The target was a Myb-like domain-containing protein from Triticinae.

Target sequence: MDIGHANIGDIHLQWTEEDNLCLVNAWLNVPTDFVIGNENTARDFWNQVAEEYNANTADNRRRQPIQIKRRWSKMSSEILLFDGMWRRVDDAFTATGQYNQDLVSKSLEMYRLEQNQSFKFLNMWMFI

Starting minibinder sequence: MRKRSKNMLKMAVVSAVEDYYSKGSQDEESYNELVEVLREIFKDFGLEDIQEEIVKKKLTAEEILELLNEYLKQ

A model of the two together, with the target as the first chain:
């Protein structure tokens, strides 16, 4: 790969699906203390998530806590949006008696139409 | 409730709390918005008994989070 454009600073370690699942698992396994106004607890939480993620990934794929938090923020936002669509579809189909297997496919189509892109985190949503 | 539903509930609540802390100021308006979002999350996840308790008792964000933590331990 020609990297003659090195000073543009846009070469980044890409998040693979395995990395994403590793992050989800790390997030789910670190205890959360919801204390309003306690900045130290929030900072400690993301340090712990990063530590758990880095313990379960290759040395050359390690991430800083800020990278972990930023990626989680993006993934969780999109997953929650999809989950809301799935809940709307499920509610409508429960009223008509339709089955769950069709619900995910319809929710993926709804997401694609409303967001103008395919939902990228289905495996994470299903793991959660 | 299935474990996956509890994980999704946890995710929604943590996201709301982090949005509140991410603002430049934690003023009264922002706090009240957090409380309303938390109430709506419980309703959206079909926990209407808990949501009604939150509204009836006018629970603070802290009390709502304590209820969440208790629910997640079940």
């Amino acid at each position: 790969m020609d990297i003659g454009h090195a000073n543009i600073g846009d070469i980044h370690l890409q998040w693979t699906e395995e990395d994403n699942l590793c992050l989800v698992n790390a997030w789910l396994n670190v205890p959360t203390d919801f204390v309003i106004g306690n900045e130290n607890t929030a900072r400690d939480f993301w340090n712990q998530v990063a530590e758990e993620y880095n313990a379960n990934t290759a040395d050359n794929r390690r991430r800083q806590p800020i990278q972990i938090k930023r990626r989680w923020s993006k993934m969780s936002s999109e997953i929650l949006l999809f989950d809301g669509m799935w809940r709307r579809v499920d509610d409508a189909f429960t009223a008509t008696g339709q089955y769950n297997q069709d619900l995910v496919s319809k929710s993926l189509e709804m997401y694609r139409l409303e967001q103008n892109q395919s939902f990228k985190f289905l495996n994470m949503w299903m793991f959660i | 409730m299935r474990k996956r539903s509890k994980n999704m509930l946890k995710m929604a609540v943590v996201s709301a709390v982090e949005d509140y802390y991410s603002k430049g100021s934690q003023d009264e308006e922002s706090y009240n918005e957090l409380v309303e979002v938390l109430r709506e999350i419980f309703k959206d996840f079909g926990l209407e008994d808990i949501q009604e308790e939150i509204v009836k008792k006018k629970l603070t964000a802290e009390e709502i989070l304590e209820l969440l933590n208790e629910y997640l331990k079940q």

All structures and changes in binding described here were predicted by a computational model, not measured.

The first step applied N7L and F45Y to the starting design, the initial reference, and came out behind in the prediction. In binder helix 1, L7 still lay against target L28 and I128, but without the asparagine amide it lost the hydrogen bond to the I128 backbone. In helix 2, Y45 gained a hydrogen bond to target R87, while binder E18 lost its bond to target W46. The losses may have outweighed the gains, though neither edit was tested alone.

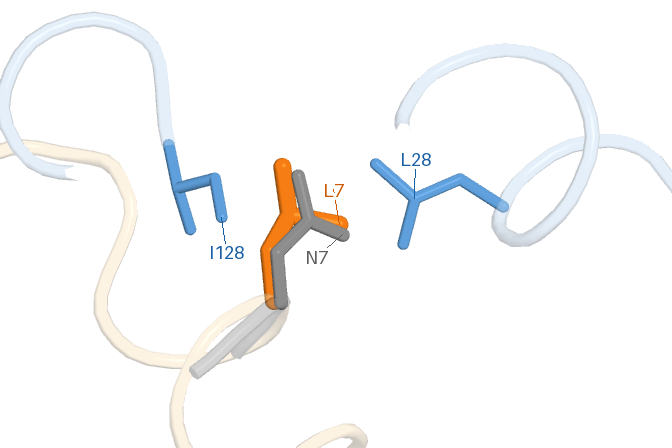
N7L beside target L28 and I128, with the old side chain gray, the new one orange and target residues blue. Dashes in these pictures mark polar contacts in a single prediction; the text goes by what most predictions agree on, which may be fewer bonds.

R2Q with M11R ranked worse than the reference. Binder M11, in helix 1, had occupied a largely hydrophobic pocket formed by target W27, W72, S76, I79, L80 and I128. Arginine kept only W27 and S76, hydrogen bonding to the latter, and the binder shifted on the target. A charge was probably hard to accommodate there. The loop edit removed only a glancing contact with target W86.

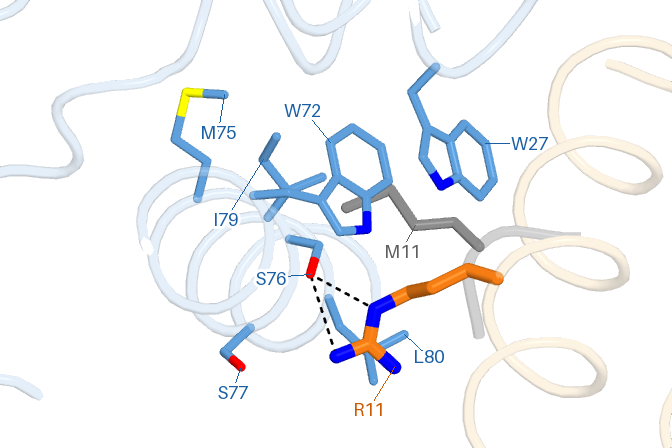
M11R among target W27, W72, S76, I79 and L80.

The helix 4 edits E62S and L65V were predicted to be harmless but no improvement, so the reference stayed. S62 formed a hydrogen bond to the backbone of target I36, while the shorter V65 gave up leucine's packing against that same residue. The two effects may have cancelled.

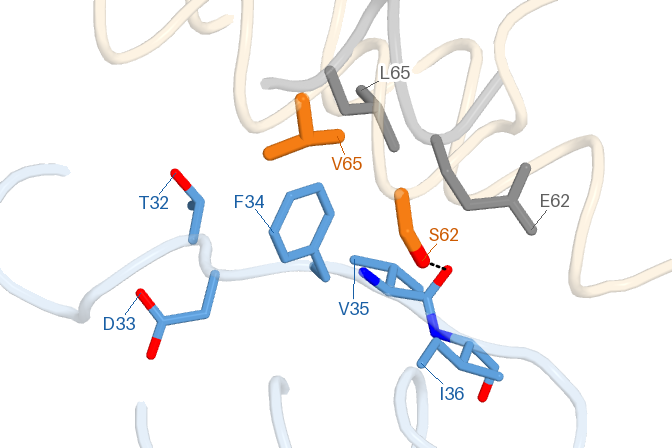
E62S and L65V near target T32 through I36, with the old binder laid onto the new pose.

With M8F and M11W, the modelled interaction got weaker. W11 retained methionine's pocket contacts and added a hydrogen bond to target S76. One helical turn away, F8 kept target D83 and I128 but lost I79 and L80. Rigid rings may have fitted this surface less well than flexible methionines, even though new polar contacts appeared elsewhere.

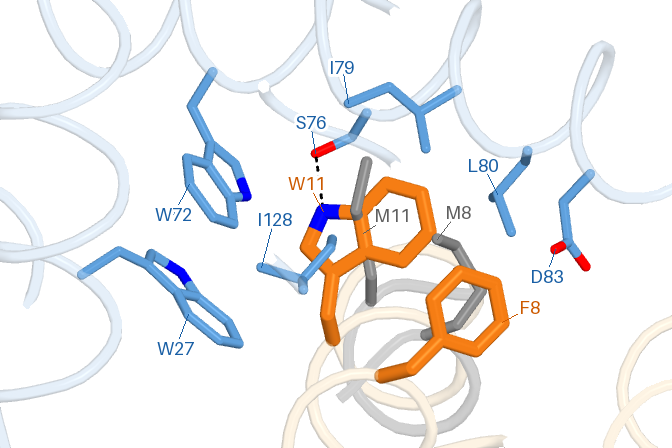
M8F and M11W with target W27, W72, S76, I79, L80, D83 and I128.

The next step, R4W with Y20H, ranked about level with the reference and was not kept. Neither helix 1 position had held a steady contact with the target. Afterward, W4 only grazed target R87 and H20 remained unengaged, which was consistent with the unchanged ranking.

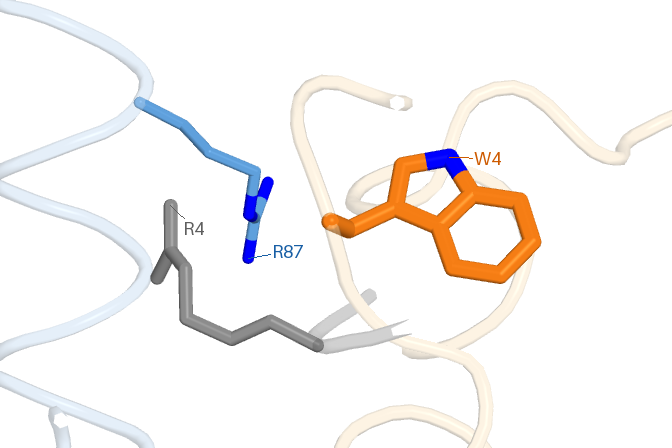
R4W near target R87, with the old binder superimposed on the new pose.

M8S and V13S together were computed to be unfavorable. Binder M8 had rested against target I79, L80, D83 and I128, whereas the small, polar serine scarcely reached L80 and I128. Position 13 had no lasting target contact in either form. Lost hydrophobic packing at position 8 was a likely cause, although serines can also make a helix less stable.

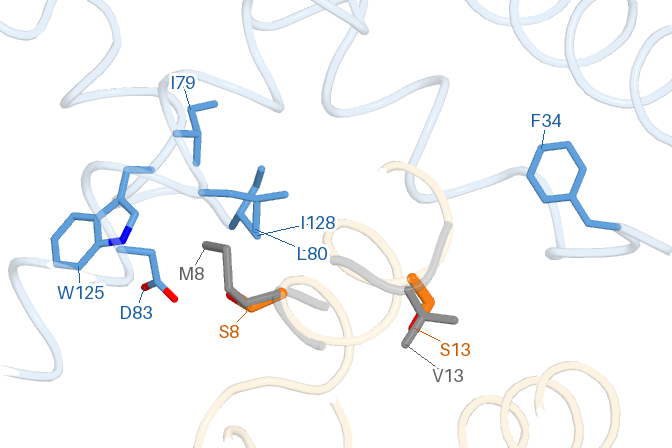
M8S and V13S with target F34, I79, L80, D83, W125 and I128.

K10R and Y21L, both in helix 1, came out ahead in the prediction and were carried forward as the new reference. R10 preserved lysine's contacts with target W27 and T32 and also reached L28, hydrogen bonding to its backbone. L21 gave up tyrosine's packing against target I36 and G37, along with a bond to the G37 backbone. Arginine's longer reach and additional hydrogen bond donors offered a plausible explanation, but the step did not separate the edits.

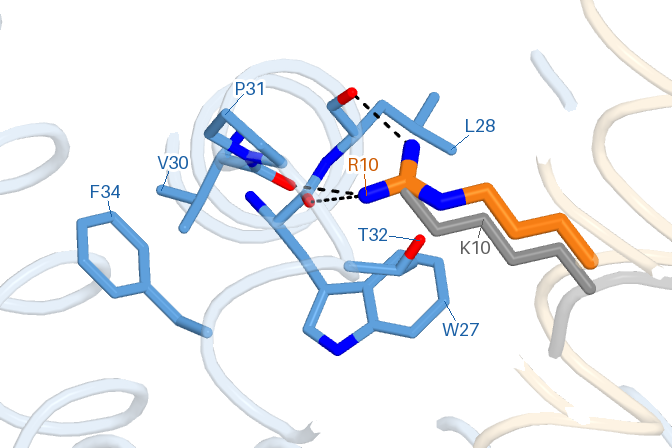
K10R beside target W27, L28 and T32.

K3H with R4Y was predicted to be harmful. Near the start of helix 1, H3 gained packing against target W86 and W125, where lysine had made no steady contact. Y4, like the arginine before it, did not engage the target. These contacts did not explain the decline.

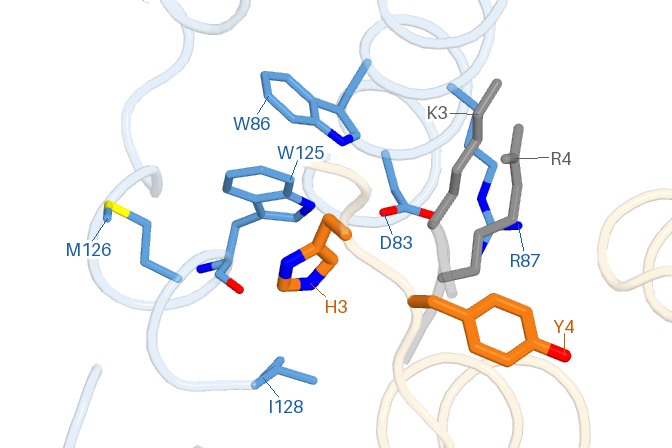
K3H and R4Y near target W86, R87 and W125, with the old binder laid onto the new pose.

The combination of M11A and D44M ranked far worse. A11 still touched target W27 and W72 but no longer reached S76, I79, L80 or I128. In helix 2, M44 lay against target L80, and its backbone hydrogen bonded to R87. The binder shifted, and its R10 lost the bond to target L28. A methyl group probably left the pocket underfilled, though the edit at position 44 may have contributed.

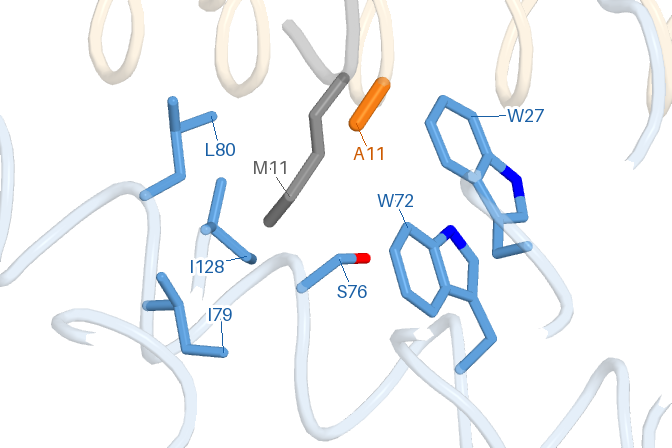
M11A among target W27, W72, S76, I79, L80 and I128.

E18M alone made the modelled interaction stronger and joined the reference. The helix 1 glutamate had only brushed target V35 and W46, whereas methionine settled against F34, T41, A42 and F45 of the target. A flexible, uncharged side chain apparently suited this largely nonpolar patch. Contacts also changed along the helix: binder R4 gained a hydrogen bond to the backbone of target W125, while binder R10 lost its bond to target L28 and binder M11 lost some packing. The predicted gain belonged to a single edit, but its effects were not purely local.

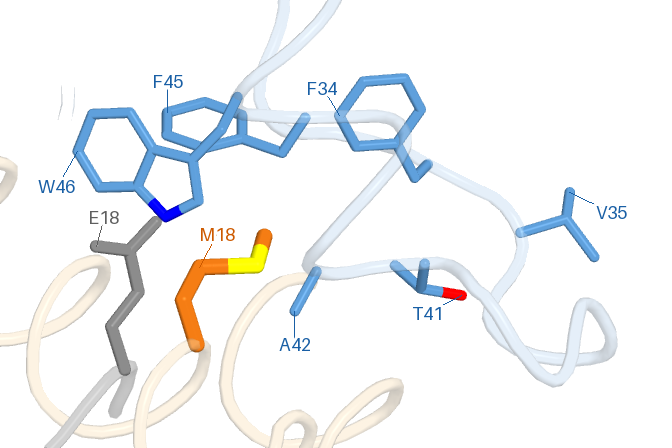
E18M with target F34, V35, T41, A42, F45 and W46.

R4V with M18W came out far behind in the prediction. V4 lost arginine's hydrogen bond to target W125 and its packing against W125 and I128. W18, despite its size, kept only target A42 and F45 from methionine's patch. Binder N7 also lost its hold on target I128. Either a loosened start to helix 1 or an awkwardly fitting ring could have accounted for the drop.

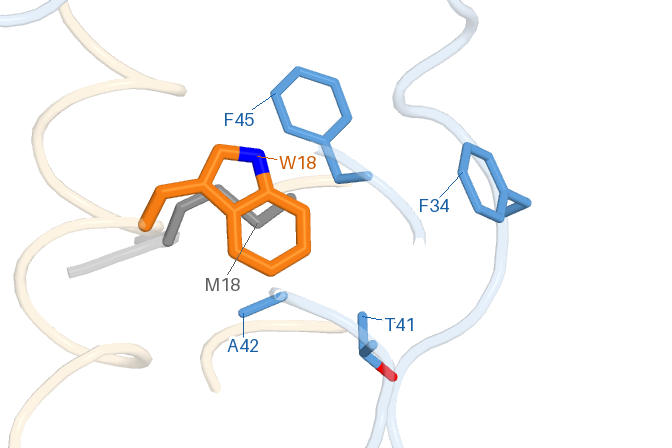
M18W against target F34, T41, A42 and F45.

The single edit A12F was computed to be strongly unfavorable. Both side chains at this helix 1 position touched target L80, so the ring gained no new partner, and binder M8 lost its own contact with L80. This suggested that the helix lay too close to the target here to accept a bulky group.

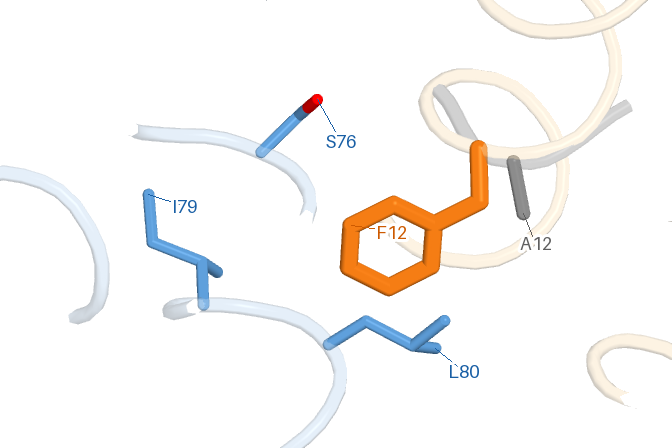
A12F beside target S76, I79 and L80.

R4K and M11I ranked better, and both entered the reference. K4 preserved arginine's packing and its hydrogen bond to the target W125 backbone. I11 kept target W27, W72 and I128, and exchanged the polar S76 for the hydrophobic L28 and L80. Binder R10 also recovered its bond to target L28. The branched isoleucine may have matched the pocket more closely, although a contribution from lysine could not be excluded.

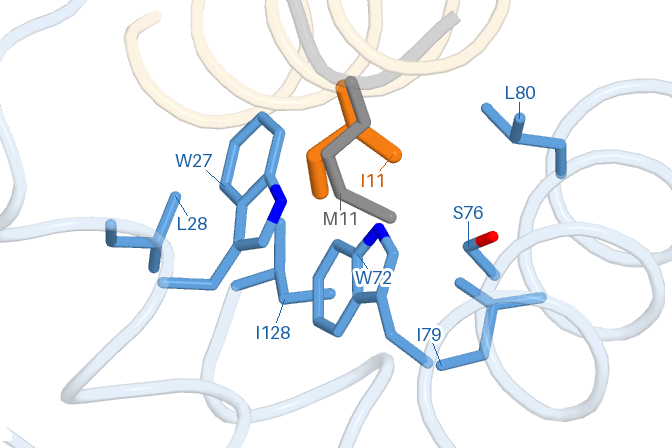
M11I among target W27, L28, W72, S76, L80 and I128.

After S22K and E62L, the modelled interaction was weaker. Binder S22 had lightly touched target A42 and K69, while lysine found no steady partner, perhaps because K69 carried the same charge. In helix 4, L62 gained packing against target I36. Elsewhere, the salt bridge between binder D44 and target R87 disappeared, which may also have counted against the pair.

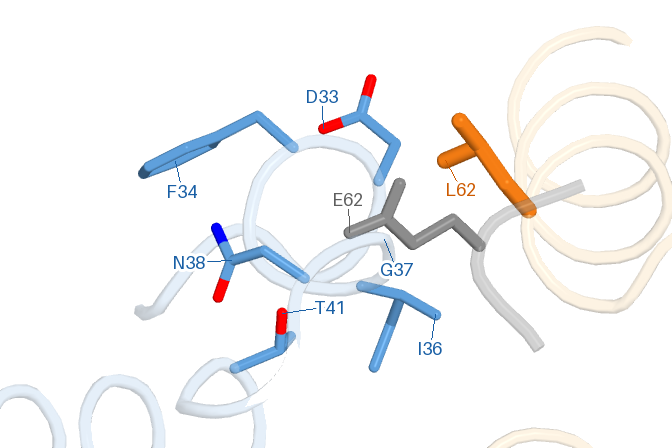
E62L near target F34, I36 and G37.

I11E with M18F was predicted to be very harmful. The model could not place this binder with confidence, so no new contacts could be read. The reference had used I11 in the hydrophobic pocket and M18 against target A42 and F45. Burying a carboxylate in that pocket would probably be costly, but the effect of phenylalanine remained unresolved.

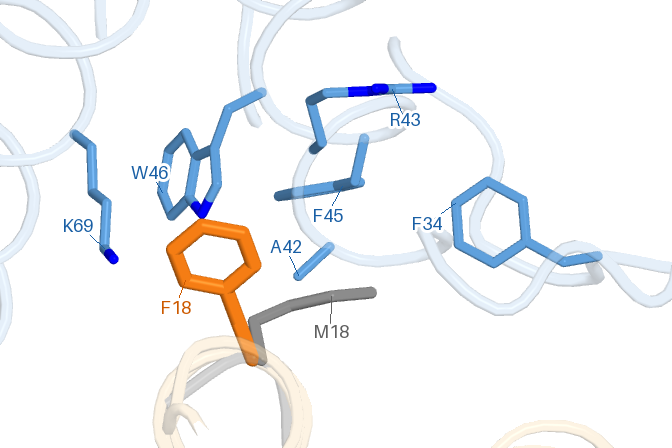
M18F near target F34, A42 and F45, with the variant laid onto the earlier design's pose.

K4E and V14E ranked far worse than the reference. E4 lost lysine's packing and its bond to the target W125 backbone, as expected if that site needed a hydrogen bond donor. In the middle of helix 1, E14 stayed against target W27 and T32 but lost target F45, and it brought a charge to an aromatic surface. The links from binder N7 to target I128 and from binder D44 to target R87, a hydrogen bond and a salt bridge, also broke. Either glutamate could have been responsible.

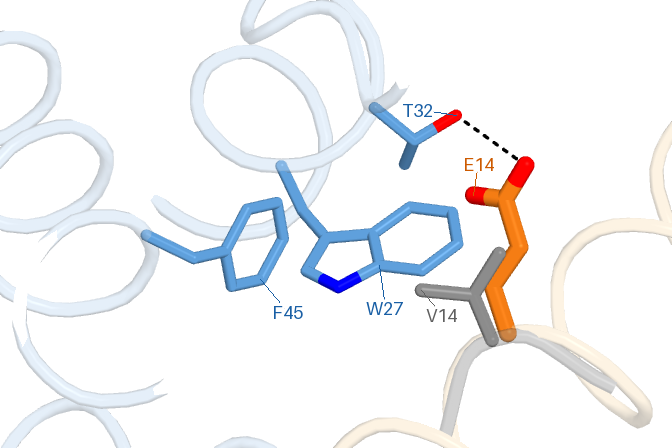
V14E beside target W27, T32 and F45.

I11L with E62Q came out behind in the prediction. Leucine kept target W27, W72 and L80 and touched S76, but lost L28 and I128. Binder R10 lost its bond to target L28, and binder V14 its contact with target F45. Q62 gained hydrogen bonds to the backbone of target F34 and I36, apparently too little to compensate. Since leucine and isoleucine are isomers, the result suggested that the position of the branch mattered in the pocket.

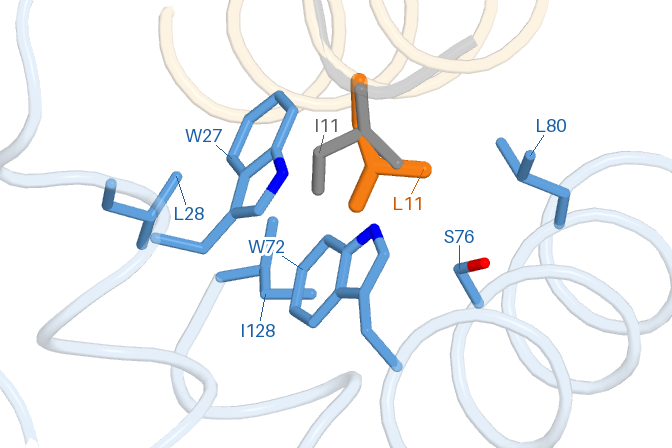
I11L among target W27, L28, W72, S76, L80 and I128.

The best design overall carried R4K, K10R, M11I, E18M and Y21L. It ranked far better than the start, and its interface was predicted with confidence.

Final sequence: MRKKSKNMLRIAVVSAVMDYLSKGSQDEESYNELVEVLREIFKDFGLEDIQEEIVKKKLTAEEILELLNEYLKQ

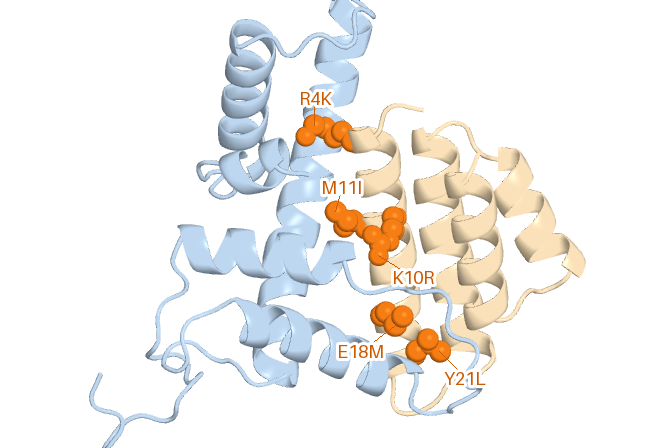
The final complex, with the target pale blue, the binder pale orange and side chains that differ from the start shown as orange spheres.

Against this target, the predictions favored a closely fitted hydrophobic face on binder helix 1, though most evidence came from paired edits. Isoleucine at position 11 suited the pocket of target W27, L28, W72, L80 and I128. Around it, the preferred side chains were methionine at 8, a small alanine at 12 facing target L80, valine at 14, and methionine at 18 against target A42 and F45.

At the edges, the predictions favored hydrogen bond donors: binder K4, N7 and R10 reached the backbone of target W125, I128 and L28, respectively. The best design also had salt bridges from binder R2 to target D90 and from binder D44 to target R87. The changes to avoid were charge or a very small side chain at 11, serine at 8, glutamate at 4 or 14, and aromatic bulk at 8, 11, 12 or 18. Extra contacts from position 62 brought no predicted gain in any combination tried.